# A nanobody against a NifU-like protein

The target was a NifU-like protein from [Eubacterium] brachy, possibly a single domain of it. The site was a largely helical surface, with a hydrophobic middle bordered by polar and acidic residues.

Target sequence: MGETINNIKAILDQIRPFLQRDGGDIEFVEYIEDKKTVVVKLQGACSGCPGAQMTLKGVVENVMKEALPEDVQYVEAVAF

Starting nanobody: QVQLVESGGGVVQPGRSLRLSCAASGSLDFPIETGWYRQAPGKQRELVASIRGFSGKTNYADSVKGRFTISRDNSKNTMYLQMNSLKPEDTAVYYCYAEEFIFDATFEYRVERYWGQGTQVTVSS

A model of the two together, with the target as the first chain:
Amino acid sequence: MGETINNIKAILDQIRPFLQRDGGDIEFVEYIEDKKTVVVKLQGACSGCPGAQMTLKGVVENVMKEALPEDVQYVEAVAF
Amino acid sequence: QVQLVESGGGVVQPGRSLRLSCAASGSLDFPIETGWYRQAPGKQRELVASIRGFSGKTNYADSVKGRFTISRDNSKNTMYLQMNSLKPEDTAVYYCYAEEFIFDATFEYRVERYWGQGTQVTVSS
Repeated sequence: MGETINNIKAILDQIRPFLQRDGGDIEFVEYIEDKKTVVVKLQGACSGCPGAQMTLKGVVENVMKEALPEDVQYVEAVAF
Repeated sequence: QVQLVESGGGVVQPGRSLRLSCAASGSLDFPIETGWYRQAPGKQRELVASIRGFSGKTNYADSVKGRFTISRDNSKNTMYLQMNSLKPEDTAVYYCYAEEFIFDATFEYRVERYWGQGTQVTVSS
């Protein structure tokens, strides 16, 4: 639904400044409604570091679950 | 660092209405939830009503459903609790609260909760 996707994008936009301080970024890719999963792409310094990617994915997932607990349960990052 | 200030409390007769306001000193950067708790003498603080920061979904304690309405005006950084059909058991100090994510470092965050000072509501004849 468009309302949920707008809320997801708003949450990601509020996270982005903290990533950008360290040369990273995050991009919305898609929302899989029936799996309550947000797919994102990690960019910049974050994209080349598997440990950093896993930690950031976990942070974004926890933030999404706390902010939109009825709509989001998982966050997945796409690889290059 | 955000300060919350309640107003609108007072003494009213049963069946009357009051509207509480909660003004924030500034906008929250990453809001999670805002709402109202109350504490009657000798009792623990209990949730009355809340609004989720992103979805806007509201939640109410069973004891106030249908009588109380929470709303917000983001342009004024102010939240409201409309209390109708007040009963003596609604007598309490009402506290507004707000929660937000605080990002301290790239991979570190915490949840911060702010409380107002409280406003007394007394329902008696």

Residues are numbered sequentially along each chain, without an antibody scheme. All structures and binding effects here were calculated and would need testing at the bench.

At the start, the nanobody's CDR1 lay near target Gln14 and Ile15, CDR2 reached Glu66 and Glu70, and CDR3 spread across Phe18, Asp22 and the helix bearing Val59. Each variant was built from, and compared with, the best design so far, called the reference.

## CDR3 and the patch around target Asp22

T106G/F107Y, in CDR3, was predicted to boost binding and became the reference. Binder Phe107 had rested on target Thr55 and Leu56. Tyrosine also reached Leu19 and Asp22, and hydrogen-bonded to the backbone of Asp22 and Gly24. Gly106 bonded to Asp22 through its own backbone, replacing the threonine's bond. A ring tipped with a hydroxyl plausibly suited this partly polar patch, though neither mutation was tested alone.

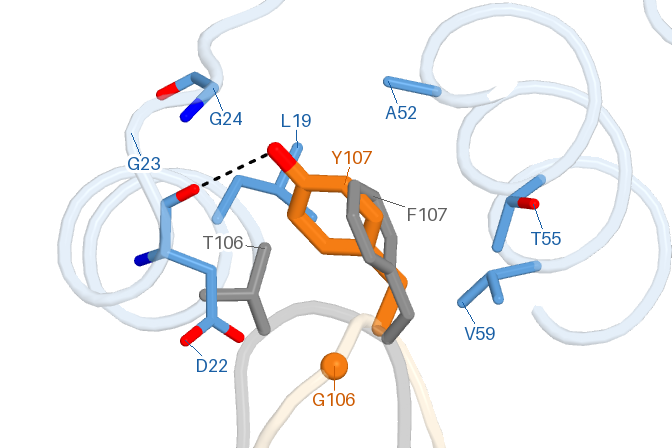
F107Y and T106G near target Leu19, Asp22 and Gly24, with old side chains gray, new ones orange and target residues blue. In every panel, a dashed line is a polar contact in that particular model; only those that persist from model to model count as bonds in the text.

With Y107T/Y109P, the modelled interaction got much weaker, and the nanobody could not be placed reliably. Both binder rings were gone, including Tyr109, which had covered target Val59 and Asn62. Proline may also have strained the loop.

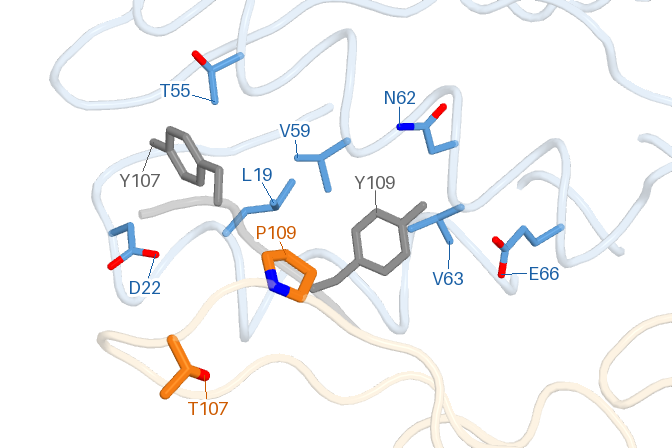
Y107T and Y109P laid onto the earlier pose, near target Asp22, Val59 and Asn62.

S55T/Y107H was strongly disfavored by the calculation, leaving the binding mode uncertain. Binder Ser55, in CDR2, had only grazed the target, so suspicion fell on His107, shorter and more polar than the tyrosine that had met target Leu19 and Leu56.

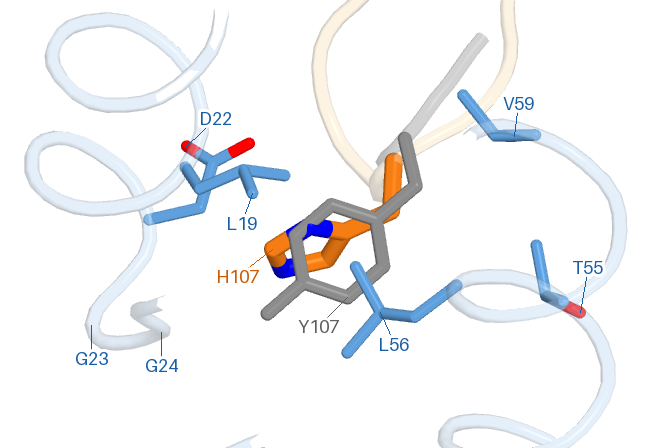
Y107H beside target Leu19, Asp22 and Leu56.

## The three loops across the helical face

I32L, in CDR1, left predicted binding about the same and was not kept. Leucine settled against target Glu66 and Ala67, where isoleucine had just brushed Glu66. Binder Arg52 traded its bond to the Glu66 backbone for a salt bridge with Glu70, with no evident net gain.

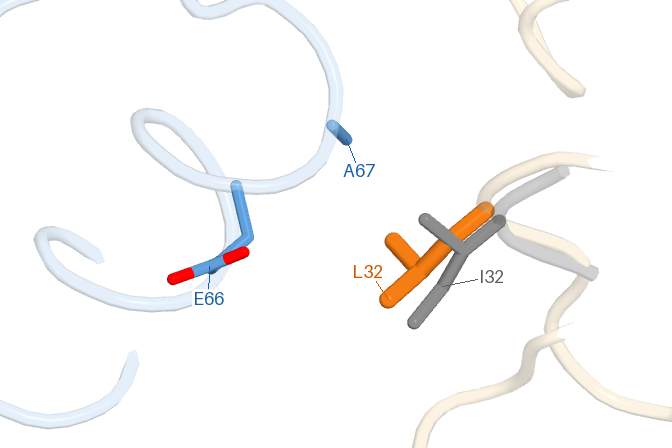
I32L next to target Glu66 and Ala67.

G106N/Y107N was a far poorer predicted binder, with no dependable complex. Asparagine could offer hydrogen bonds, but probably could not replace the tyrosine's broad contact with target Leu19, Thr55 and Leu56. The turn may also have missed its flexible glycine.

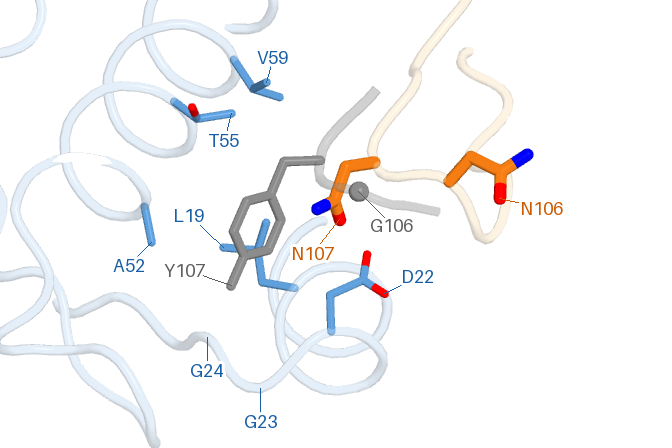
G106N and Y107N superimposed on the earlier pose, near target Leu19, Asp22 and Thr55.

F103I/Y109S, both in CDR3, was predicted to weaken binding. Binder Phe103 had lain on target Ile15, Phe18 and Val63, and Tyr109 on Val59 and Asn62. Without a trustworthy arrangement for the variant, the two effects could not be separated.

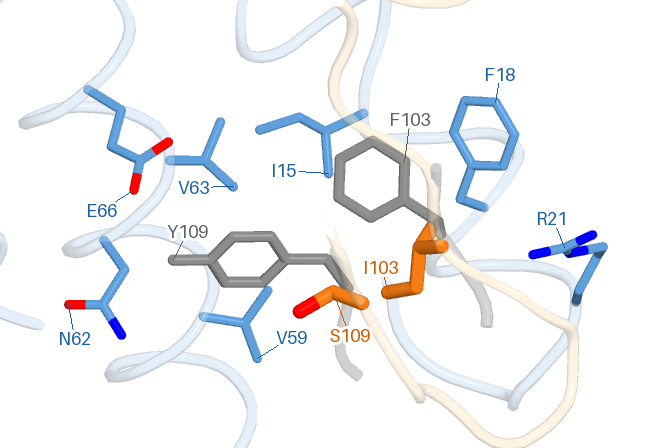
F103I and Y109S laid onto the earlier pose, near target Ile15, Phe18, Val59 and Asn62.

For D29I/R52W, predicted binding fell sharply and the docking became uncertain. Binder Asp29, in CDR1, had skimmed target Gln14 and Phe18, while Arg52, in CDR2, had bonded to the Glu66 backbone and leaned on Pro69. A bulky, neutral tryptophan was probably ill suited to that acidic edge.

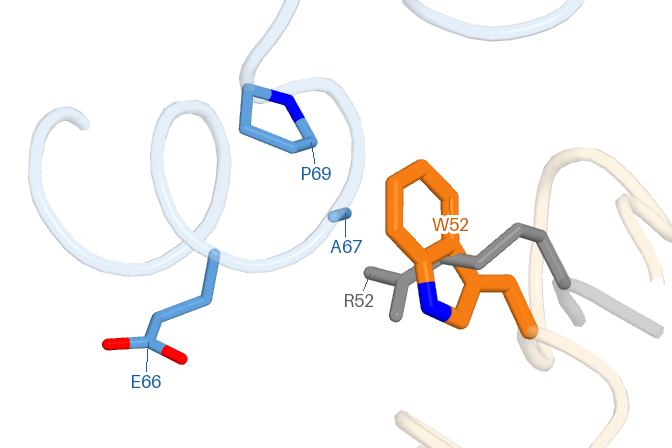
R52W beside target Glu66, Ala67 and Pro69.

The calculation heavily disfavored F54G/V111F and found no convincing placement. Glycine removed the CDR2 ring that had covered target Ile11, Gln14 and Ala67. Binder Val111, in CDR3, had made no steady contact, but its larger replacement could also have contributed.

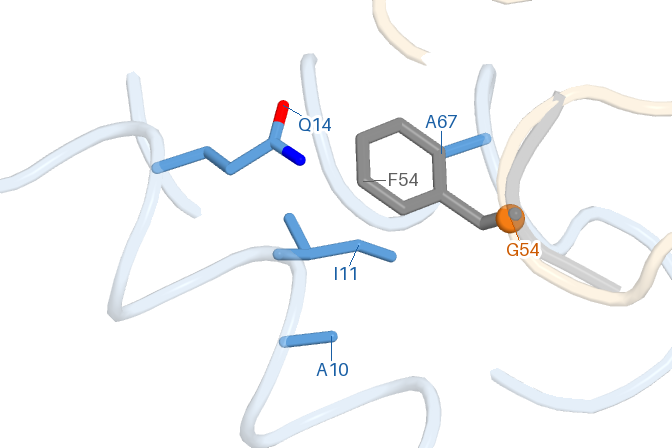
F54G on the earlier pose, facing target Ala10, Ile11, Gln14 and Ala67.

Y107A/Y109K was predicted to diminish binding greatly, and its orientation was unresolved. Alanine gave up the binder tyrosine's ring and hydroxyl near target Asp22, while lysine presumably made a poor partner for hydrophobic Val59.

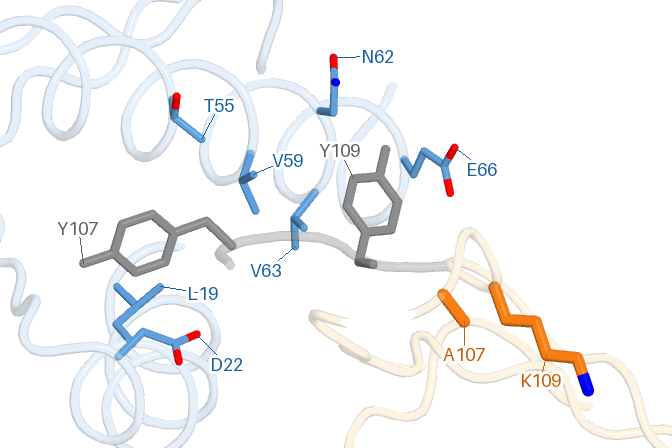
Y107A and Y109K overlaid on the earlier pose, near target Leu19, Asp22, Val59 and Asn62.

## Around target Ile15 and Asn62, and the acidic edge

F30I/Y109S was a poorer predicted binder, without a well-defined complex. Binder Phe30, in CDR1, had touched target Gln14, Ile15 and Val63. Either mutation might have mattered, although this was another setback involving Ser109.

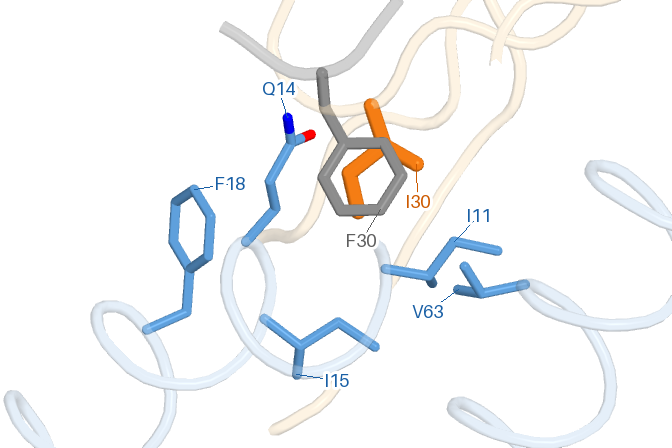
F30I among target Gln14, Ile15, Phe18 and Val63.

With F30I/V111I, the modelled interaction got stronger, and this became the reference. Binder Ile30 held target Gln14 and Ile15 but let go of Val63, while Ile111 reached Glu66, which valine had not steadily touched. Nearby, binder Asp29 gained contact with Phe18, and Ile32 with Glu66. The credit could not be divided, but position 30 evidently accepted isoleucine, pointing to Y109S in the preceding variant.

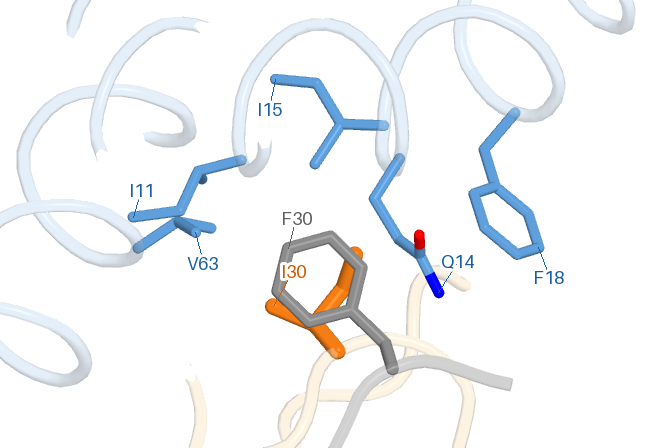
F30I with target Ile11, Gln14, Ile15 and Val63.

R52W/K57Q, both in CDR2, was predicted to weaken binding severely, and no credible pose emerged. In the reference, binder Arg52 formed a salt bridge with target Glu70, and Lys57 with Asp71. Removing both positive charges probably left this acidic loop without partners.

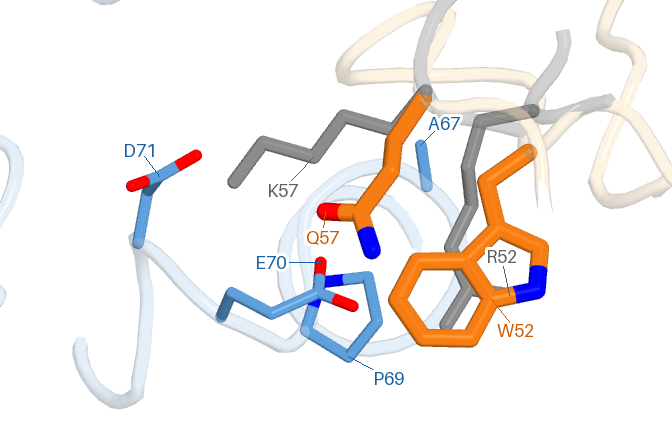
R52W and K57Q laid onto the earlier pose, near target Pro69, Glu70 and Asp71.

Y109F was disfavored by the calculation. The binder's ring still sat on target Val59 and Asn62, but the hydrogen bond that tyrosine made to Asn62 in this reference disappeared. Although other contacts shifted too, this single mutation suggested that the hydroxyl mattered.

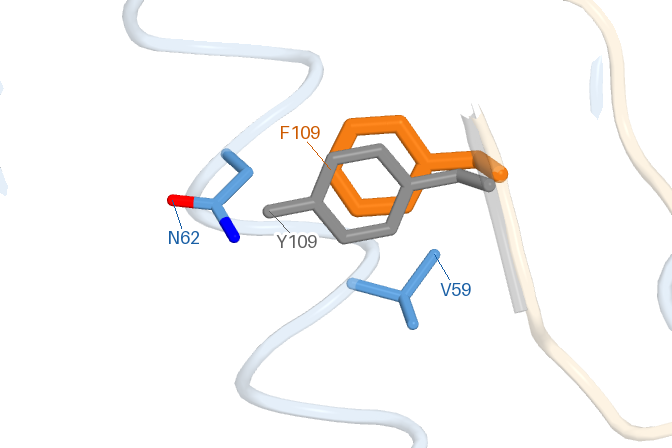
Y109F against target Val59 and Asn62.

## The surroundings of target Phe18 and Glu66

F103I alone was a far better predicted binder and became the reference. Like phenylalanine, binder Ile103 contacted target Ile15, Phe18 and Val59. It gave up Val63, but its backbone gained a hydrogen bond to Arg21, and binder Ile30 moved from Gln14 to Phe18. The smaller, branched side chain may have let the loop seat more closely. In hindsight, Y109S was the likelier liability in F103I/Y109S.

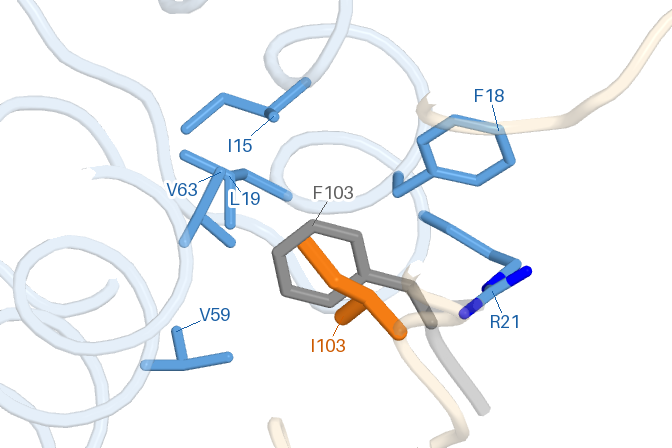
F103I among target Ile15, Phe18, Arg21 and Val59.

I32L/Y109S was predicted to diminish binding. Binder Leu32 kept isoleucine's contacts with target Glu66 and Ala67, whereas Ser109 lost the tyrosine's hold on Val59 and Asn62. Since I32L had been neutral earlier, the short serine was the probable cause.

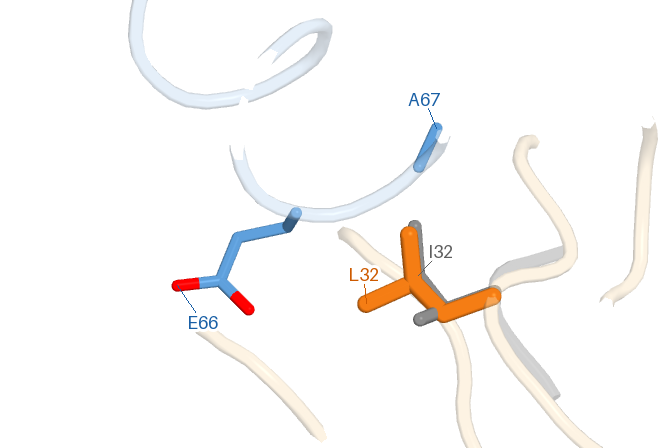
I32L alongside target Glu66 and Ala67.

Under P31N/I111Y, the modelled interaction weakened greatly and the placement was no longer secure. Binder Pro31 had scarcely met target Gln14, but may have braced CDR1. Tyrosine may have been too large where Ile111 had met Glu66. The contacts did not settle the question.

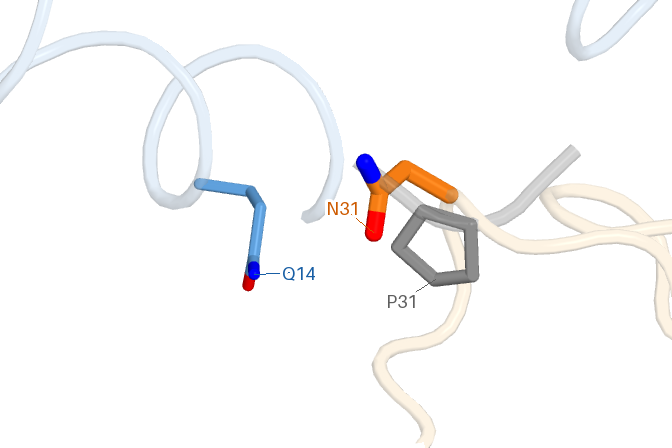
P31N superimposed on the earlier pose, near target Gln14.

D29N/A105P was strongly disfavored by the calculation. Binder Asn29 stayed on target Phe18 but lacked the backbone hydrogen bond Asp29 had made to Gln14. In CDR3, Pro105 pressed on Arg21, which alanine had only brushed, and binder Tyr107 lost a bond to the Leu19 backbone. Proline may have distorted the turn, but its effect was not isolated.

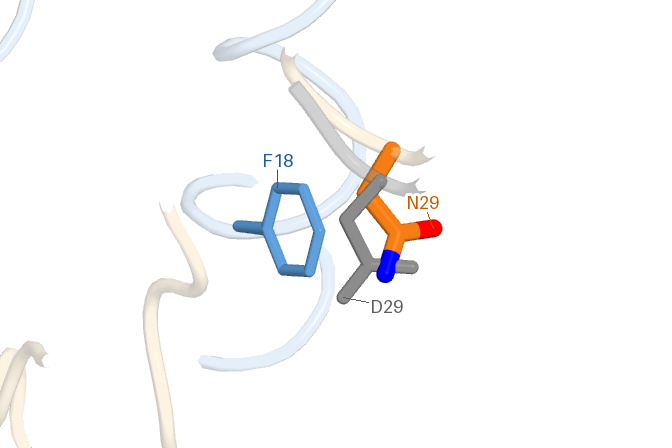
D29N beside target Phe18.

K57R made no appreciable difference to predicted binding, so the reference stood. Binder Arg57 retained lysine's salt bridge to target Glu70 and added some packing there, suggesting that either positive side chain would serve.

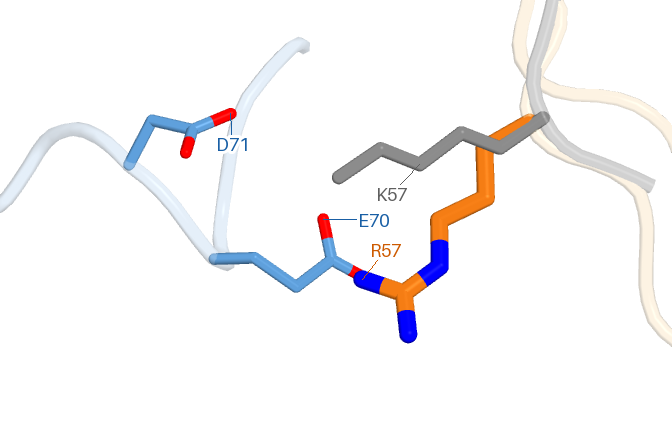
K57R near target Glu70 and Asp71.

D29S/Y107F was predicted to weaken binding substantially. Binder Ser29 lost its firm contact with target Gln14 and Phe18. Phe107 kept most of the tyrosine's packing, but not its hydrogen bonds to the Leu19 and Gly24 backbone. Both losses probably counted, though their shares were unknown.

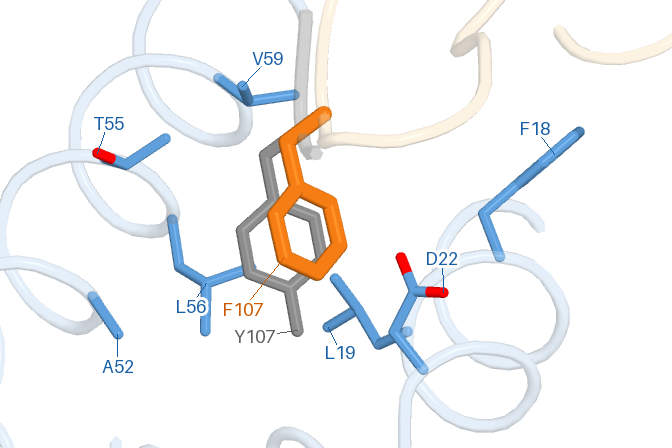
Y107F among target Leu19, Asp22, Thr55 and Leu56.

## The whole interface

The best design combined F30I, F103I, T106G, F107Y and V111I. It was a far better predicted binder than the start, with a confidently modelled interface.

Final nanobody: QVQLVESGGGVVQPGRSLRLSCAASGSLDIPIETGWYRQAPGKQRELVASIRGFSGKTNYADSVKGRFTISRDNSKNTMYLQMNSLKPEDTAVYYCYAEEFIIDAGYEYRIERYWGQGTQVTVSS

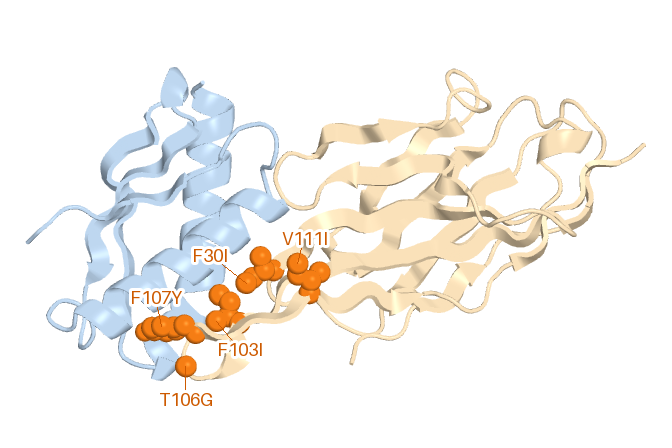
The final complex, with the target pale blue, the binder pale orange and side chains that differ from the start as orange spheres.

The predictions favored hydrophobic side chains of the right size over the middle of the site, with hydrogen bonds around it. Binder Ile103 gave the clearest single gain, sharing target Ile15 and Phe18 with Ile30. The aromatic rings of binder Phe54 and Phe101 covered target Ile11 and Val63, respectively. Tyrosine was preferred at binder 107, beside Gly106, where it bonded to target backbone, and at 109, where it met target Val59 and Asn62.

At the edges, the calculations favored keeping binder Asp29 by target Gln14 and Phe18, modest aliphatic residues at binder 32 and 111 by target Glu66, and positive charges at binder 52 and 57 toward the acidic end. Binder Glu99 remained close to target Glu66, an unresolved pairing of like charges.

The predictions argued against shrinking either tyrosine or removing its hydroxyl. On the less certain evidence of paired mutations, they also disfavored tryptophan at binder 52, glycine at 54, rings at 111, and proline at 105 or 109.